Q: A tryptophan set beside two glycines is the most distinctive residue of the site on this target, the TY-Chap N-terminal domain-containing protein from Tessaracoccus. What are the two starting sequences?
Target: MAGWPQLQTALAAALASLNPGGNLVVTKASPEVRMQFSVSPEGDQLHAEVTNGTADDDRLPGRGWELCDAWGGVWRRSTVWPATTEQVTETVTEAAFVVRGLWGNPRPEGFGYLAWEEPAPAPAWQFWKSAKEKPLTFPDLGLPKAPEPDPNS
Starting binder, a 92-residue minibinder: SRRAERAARRYIARLHELLARRFEALLRRYRRGEDVLEEVYELGAEIVALARLLRRFPRMFGDSGDSFADRVGRDLDYYLEELKEIAQELQR

A: That tryptophan is the target's Trp71, in a loop with Gly72 and Gly73. It offers a broad aromatic surface, and the glycines next to it leave the backbone exposed. Negative residues such as Glu32, Glu118 and Glu133 lie elsewhere in the site. Every pose and every verdict here is a computed prediction, with no laboratory measurement behind it. Each variant is judged against the incumbent, meaning the best design so far, which at first is the starting binder.

Q: Take S1N in the binder's opening loop, G44I and M60A in helix 2, and D77A in helix 3, all together. What happens?

A: This variant is predicted to weaken binding, so the starting binder remains the incumbent. Neither design is placed reliably on the target, so no contact can be compared at any of the four positions. The loss is unexplained and belongs to the set as a whole.

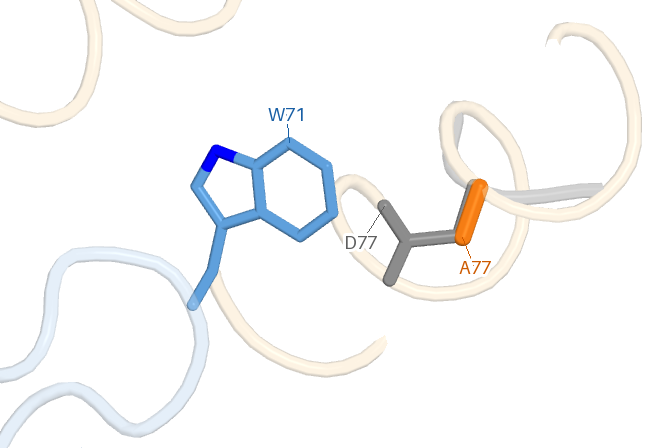
D77A, with the old binder laid onto the new pose, near target Trp71; the old side chain is gray, the new one orange and the target blue. These views use one predicted model apiece and draw its polar contacts as dashes; only those that persist from model to model count as bonds in the text.

Q: Next come F61M in helix 2 and R74N, L80W and K84I in helix 3. Two hydrophobic residues change shape and two positive charges disappear. Does that help?

A: No, a predicted loss, and the incumbent stands. Again the model settles on no dependable placement before or after the edits. Losing two positive charges could matter beside an acidic target, but no contact shows that it does.

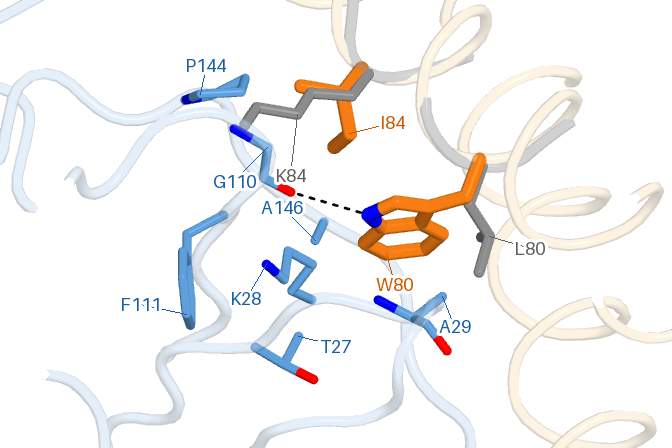
L80W and K84I, with the old binder laid onto the new pose, near target Thr27, Lys28, Ala29, Gly110, Phe111, Pro144 and Ala146.

Q: What about K84D alone, which reverses the charge at that helix 3 position?

A: It is expected to reduce affinity, and the incumbent is kept. With a single edit, the loss can be assigned to position 84. The contacts cannot say why, because neither lysine nor aspartate has a trustworthy position against the target.

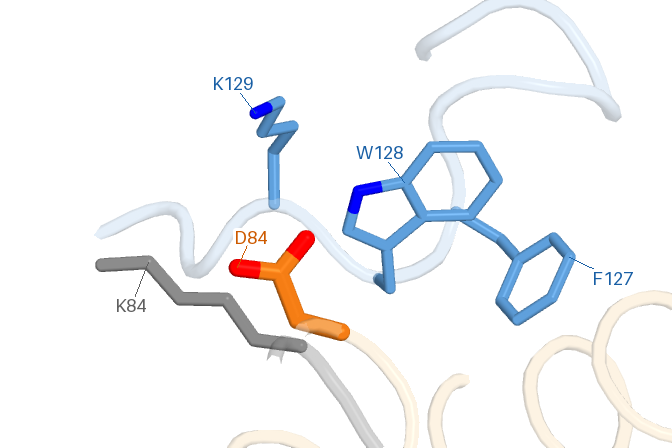
K84D, near target Phe127, Trp128 and Lys129.

Q: Now R56T and R59N in helix 2, with L80Y and Q91R in helix 3. Helix 2 gives up two positive charges, while helix 3 gains one. Which way does it go?

A: Binding is predicted to weaken, so nothing is carried forward. The interface is still too uncertain to show what any of these residues touches. Four edits arrive together, and none can be singled out.

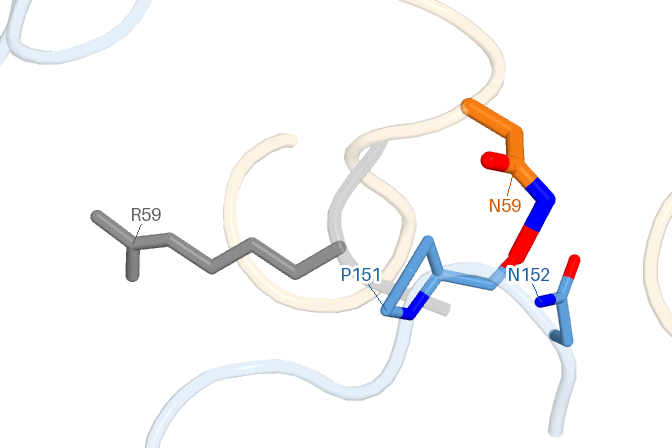
R59N, with the old binder laid onto the new pose, near target Pro151 and Asn152.

Q: R55K, in helix 2, swaps one positive side chain for another. Does the model care?

A: Hardly: predicted binding is about unchanged, and the incumbent keeps its arginine. Keeping the charge is a plausible reason for the tie, though no reliable contact confirms it.

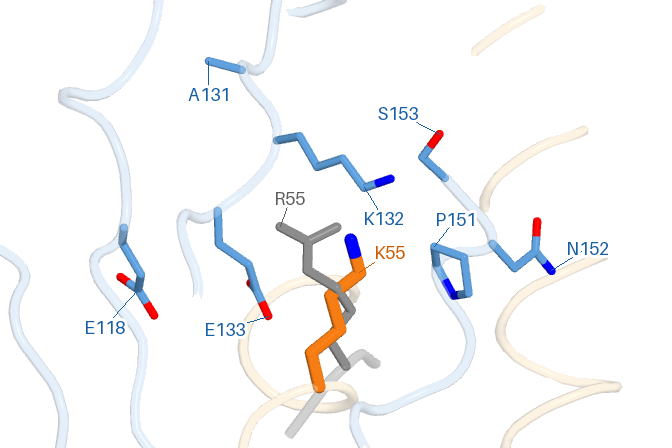
R55K, near target Glu118, Ala131, Lys132, Glu133, Pro151, Asn152 and Ser153.

Q: Consider Y41F and R59K in helix 2, plus L83F and A87P in helix 3. The first drops a hydroxyl, the second keeps a charge, the third adds an aromatic ring and the last puts proline into a helix. What is the verdict?

A: A predicted loss, leaving the incumbent in place. Proline commonly disrupts helices, so A87P is a reasonable suspect. Without a dependable pose or a variant testing it alone, it remains only that.

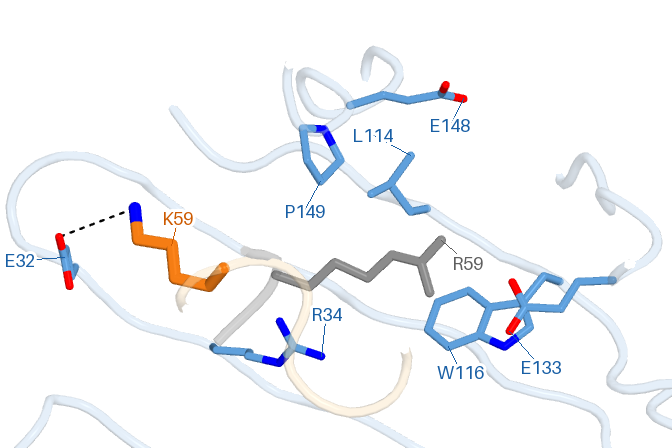
R59K, near target Glu32, Arg34, Leu114, Trp116, Glu133, Glu148 and Pro149.

Q: R2S sits in the loop before helix 1 and trades a long positive side chain for a small polar one. Better or worse?

A: Better: it is predicted to strengthen binding, and the variant becomes the incumbent. Ser2 itself holds no steady contact with the target at this stage, so the contacts do not explain the gain.

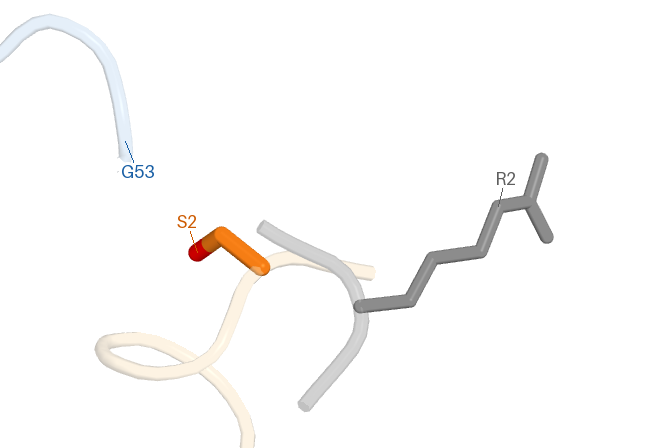
R2S, near target Gly53.

Q: On that new incumbent, M60F puts an aromatic ring in the middle of helix 2. What does it do?

A: It brings a large predicted gain and becomes the incumbent. Met60 has only a hydrogen bond from its backbone to the target's Arg34. Phe60 keeps that bond, and its side chain also lies against the target's Arg34, Gln36, Thr51 and Val74. At the start of helix 1, the backbones of Arg3 and Ala4 now bond with that of the target's Gly53. The broad, greasy ring probably fills this patch better than methionine does.

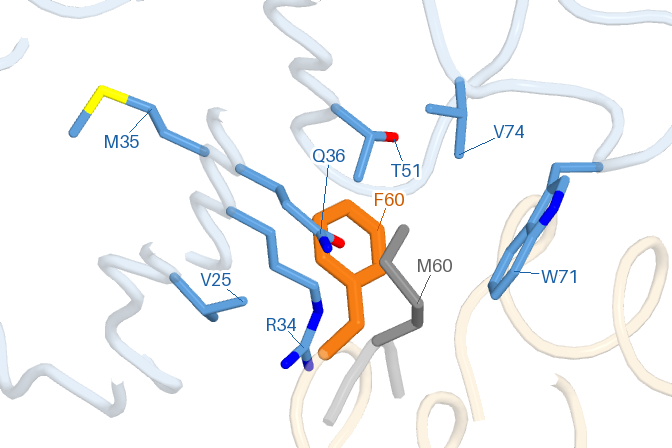
M60F, near target Val25, Arg34, Met35, Gln36, Thr51, Trp71 and Val74.

Q: D70S, in helix 3, replaces a negative side chain with a small neutral one. Is it tolerated here?

A: No, it is predicted to weaken binding by a large margin, and Asp70 stays. Its own contacts are marginal either way: Asp70 grazes the target's Asn152 and Ser153, while Ser70 grazes Pro149. The larger change is elsewhere, where Ser2 loses its hydrogen bond to the target's Glu32, and Arg3 and Ala4 lose their backbone bonds with Gly53. Why an edit at position 70 should cost those is not clear from the contacts.

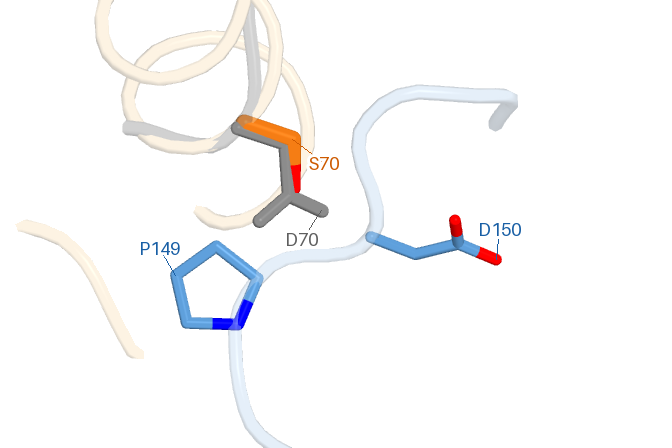
D70S, with the old binder laid onto the new pose, near target Pro149 and Asp150.

Q: Four edits come next: S2A in the opening loop, Y41N and F60M in helix 2, and A87M in helix 3. What becomes of the complex?

A: Affinity is expected to fall sharply, and the incumbent holds. In it, Ser2 bonds with the target's Glu32 and touches Gly53, Tyr41 lies against Ala124, Trp125 and Phe127, Phe60 covers its patch around Arg34, and Ala87 meets Trp128. In the variant, the pose is no longer dependable and none of these contacts can be relied on. Giving up two aromatic side chains likely contributes, but the shares cannot be separated.

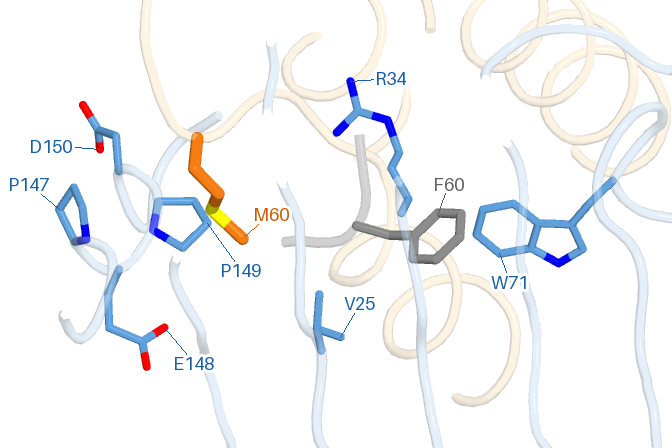
F60M, with the variant laid onto the earlier design's pose, near target Val25, Arg34, Trp71, Pro147, Glu148, Pro149 and Asp150.

Q: A4P puts proline near the start of helix 1. Could it suit that spot?

A: It does not: a large predicted loss, with Ala4 retained. Ala4 shares a backbone bond with the target's Gly53 and touches Gly53 and Gly73. Pro4 keeps only the touch on Gly53, the binder shifts, and Arg3 loses its own backbone bond with that glycine. Tyr11 also leaves the target's Ala70, and Glu5 ends up near Glu32, like charge facing like. Proline's restricted backbone, which lacks the usual N-H, is a probable cause.

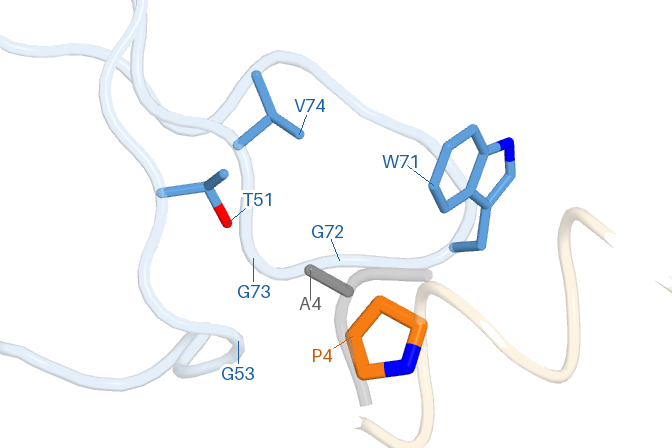
A4P, near target Thr51, Gly53, Trp71, Gly72, Gly73 and Val74.

Q: Try A4S and A8D in helix 1 with D70Q and L83M in helix 3. Can added polarity work beside the glycines?

A: Not in this combination, which is predicted to weaken binding greatly; the incumbent remains. Ser4 and Asp8 both gain side-chain hydrogen bonds to the backbone of the target's Gly72. In exchange, the backbone bonds of residues 3 and 4 with Gly53 disappear, and position 8 gives up its contact with Trp71. Gln70 only grazes Asp150, and Met83 still meets Phe127 as Leu83 does. The binder has shifted, so the new bonds probably do not repay what is lost, though no single edit can be blamed.

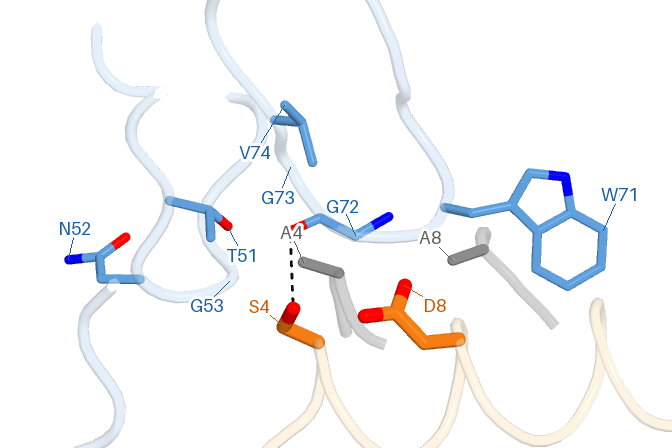
A4S and A8D, near target Thr51, Asn52, Gly53, Trp71, Gly72, Gly73 and Val74.

Q: Now A7Q and Y11F in helix 1, F61R in helix 2 and L80I in helix 3. How does this variant fare?

A: It is expected to reduce affinity, so the incumbent is unchanged. Ala7 and Tyr11 touch the target's Gly72 and Ala70, but Gln7 and Phe11 hold nothing steadily. Phe61 has a backbone bond to Arg34 and lies against Arg34 and Trp71; Arg61 merely skims Ala29 and Pro147. Ile80 trades Phe127 for Trp128 and Ala131. The pose moves, and a positive side chain is probably a poor replacement for Phe61 beside the target's own Arg34.

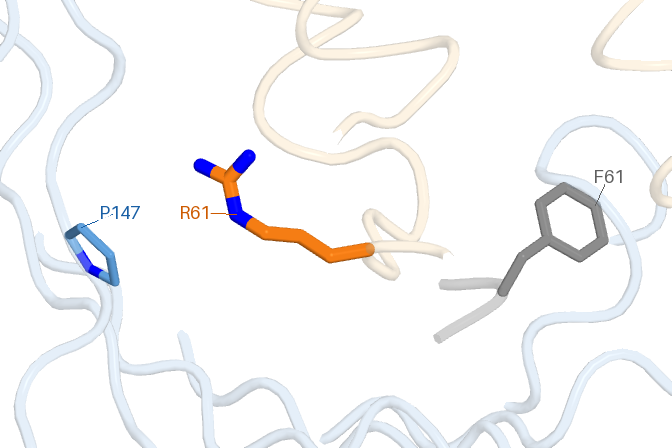
F61R, with the old binder laid onto the new pose, near target Pro147.

Q: Next are Y11H in helix 1, F57M and P58V in helix 2, and D70S again in helix 3. Does the company change the result?

A: Yes, this variant is predicted to strengthen binding and becomes the incumbent. His11 keeps the contact with the target's Ala70, and Val58 keeps the one with Pro149. Met57 lies against Trp71, which Phe57 only brushes, and Ser70 now rests on Ser153. Arg52 gains a side-chain bond to the backbone of Ala131, while Arg59 loses its salt bridge with Glu133. The fuller contact at Trp71 may help, but the gain belongs to the group.

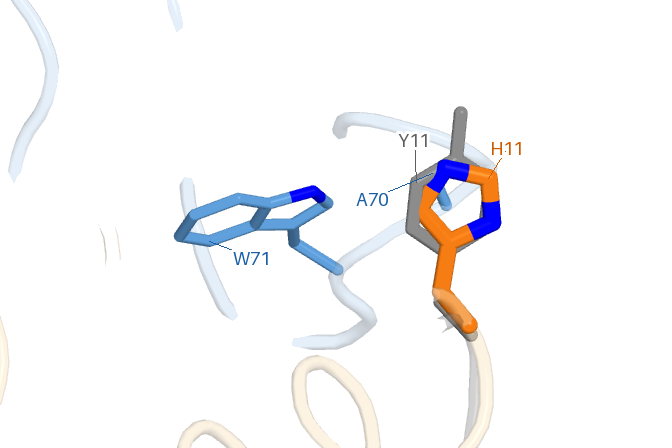
Y11H, near target Ala70 and Trp71.

Q: From there, take E17R in helix 1, L53E and M57F in helix 2, and Q88L in helix 3. One edit restores the original Phe57, and another puts a charge where leucine was. What follows?

A: A further predicted gain, and a new incumbent. Glu53 still touches the target's Trp71 and adds a hydrogen bond to it. Phe57 stays against Trp71, which Phe60 now reaches too, and Leu88 keeps the contact with Trp128 that Gln88 has. Residue 17 has no steady contact before or after. The extra bond to Trp71 is a plausible contributor, not a proven one.

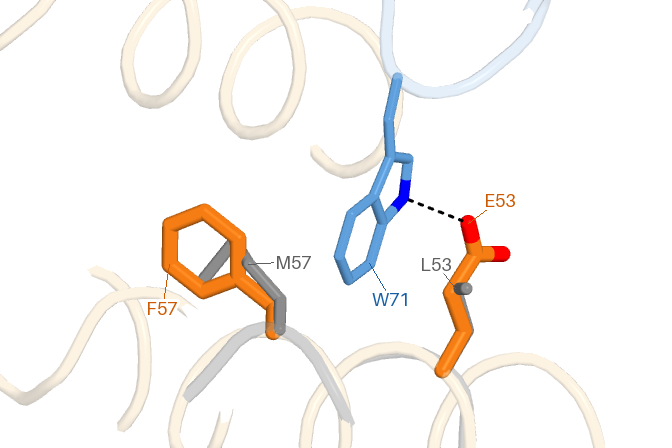
L53E and M57F, near target Trp71.

Q: A8L enlarges a small helix 1 side chain that faces Trp71. Does more greasy surface pay off?

A: No, it is predicted to weaken binding, and Ala8 stays. Leu8 still lies against the target's Trp71, but Ala4 loses its backbone bond and its contact with Gly53, and His11 leaves Ala70. Arg59 gains a touch on Glu133. The extra bulk probably pushes helix 1 out of its close fit.

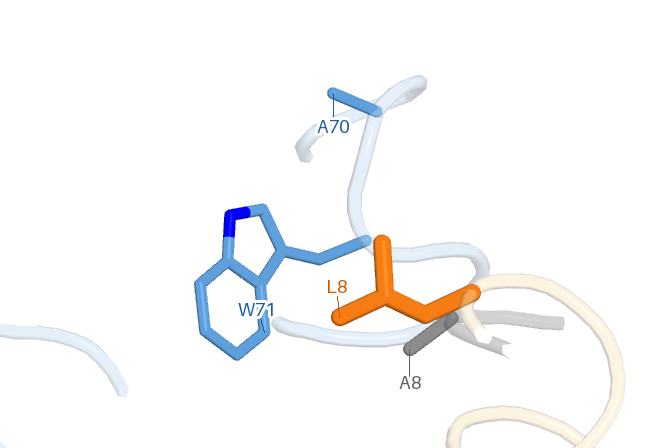
A8L, near target Ala70 and Trp71.

Q: Which design is the overall best, then?

A: It is the incumbent that A8L fails to displace, carrying R2S, M60F, Y11H, P58V, D70S, E17R, L53E and Q88L, with Phe57 as in the start. Its predicted binding is far stronger than the starting binder's.
Final binder: SSRAERAARRHIARLHRLLARRFEALLRRYRRGEDVLEEVYELGAEIVALARELRRFVRFFGDSGDSFASRVGRDLDYYLEELKEIALELQR

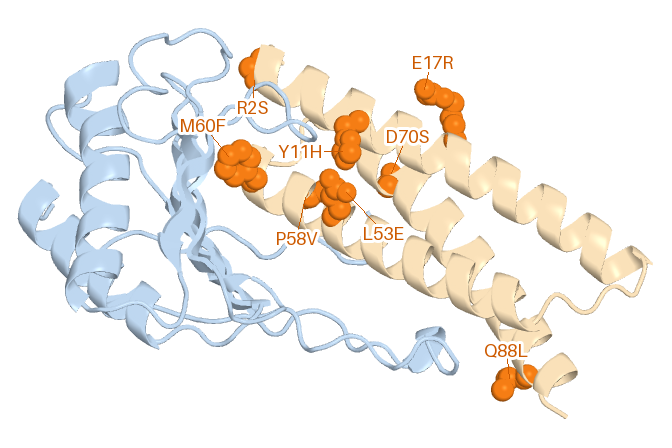
The whole final complex, with the target pale blue, the binder pale orange and the side chains that differ from the start as orange spheres.

Q: What does this target want from a binder?

A: The predictions favor aromatic side chains in the middle of helix 2, where Phe57, Phe60 and Phe61 meet the target's Trp71 and Arg34. Phe60 is the clearest case, since M60F alone brings a large gain. Glu53 adds a bond to Trp71, though its benefit is seen only alongside other edits.

Helix 1 seems to need small residues close to the glycines. Ala4 and Ala8 are best left alone: proline at 4 and leucine at 8 each lose by themselves, and the polar swaps there lose in company. Ser2 suits the spot near Glu32.

Positive side chains on helix 2 match the target's acids: in the final model Arg55 pairs with Glu133, Arg56 with Glu118 and Arg59 with Glu148. Lysine serves equally well at 55, while changes at 56 and 59 appear only in losing groups.

On helix 3, Leu80, Leu83, Ala87 and Leu88 line the target's Phe127 and Trp128. Replacements at 80, 83 and 87 come only in losing mixtures, so the case for keeping those residues is suggestive. Lys84 is better supported, because aspartate there loses alone.

Position 70 calls for caution: serine loses badly by itself, yet sits in a winning group later. Above all, the predictions advise against proline or added bulk where helix 1 meets the glycines, and against giving up the ring at position 60.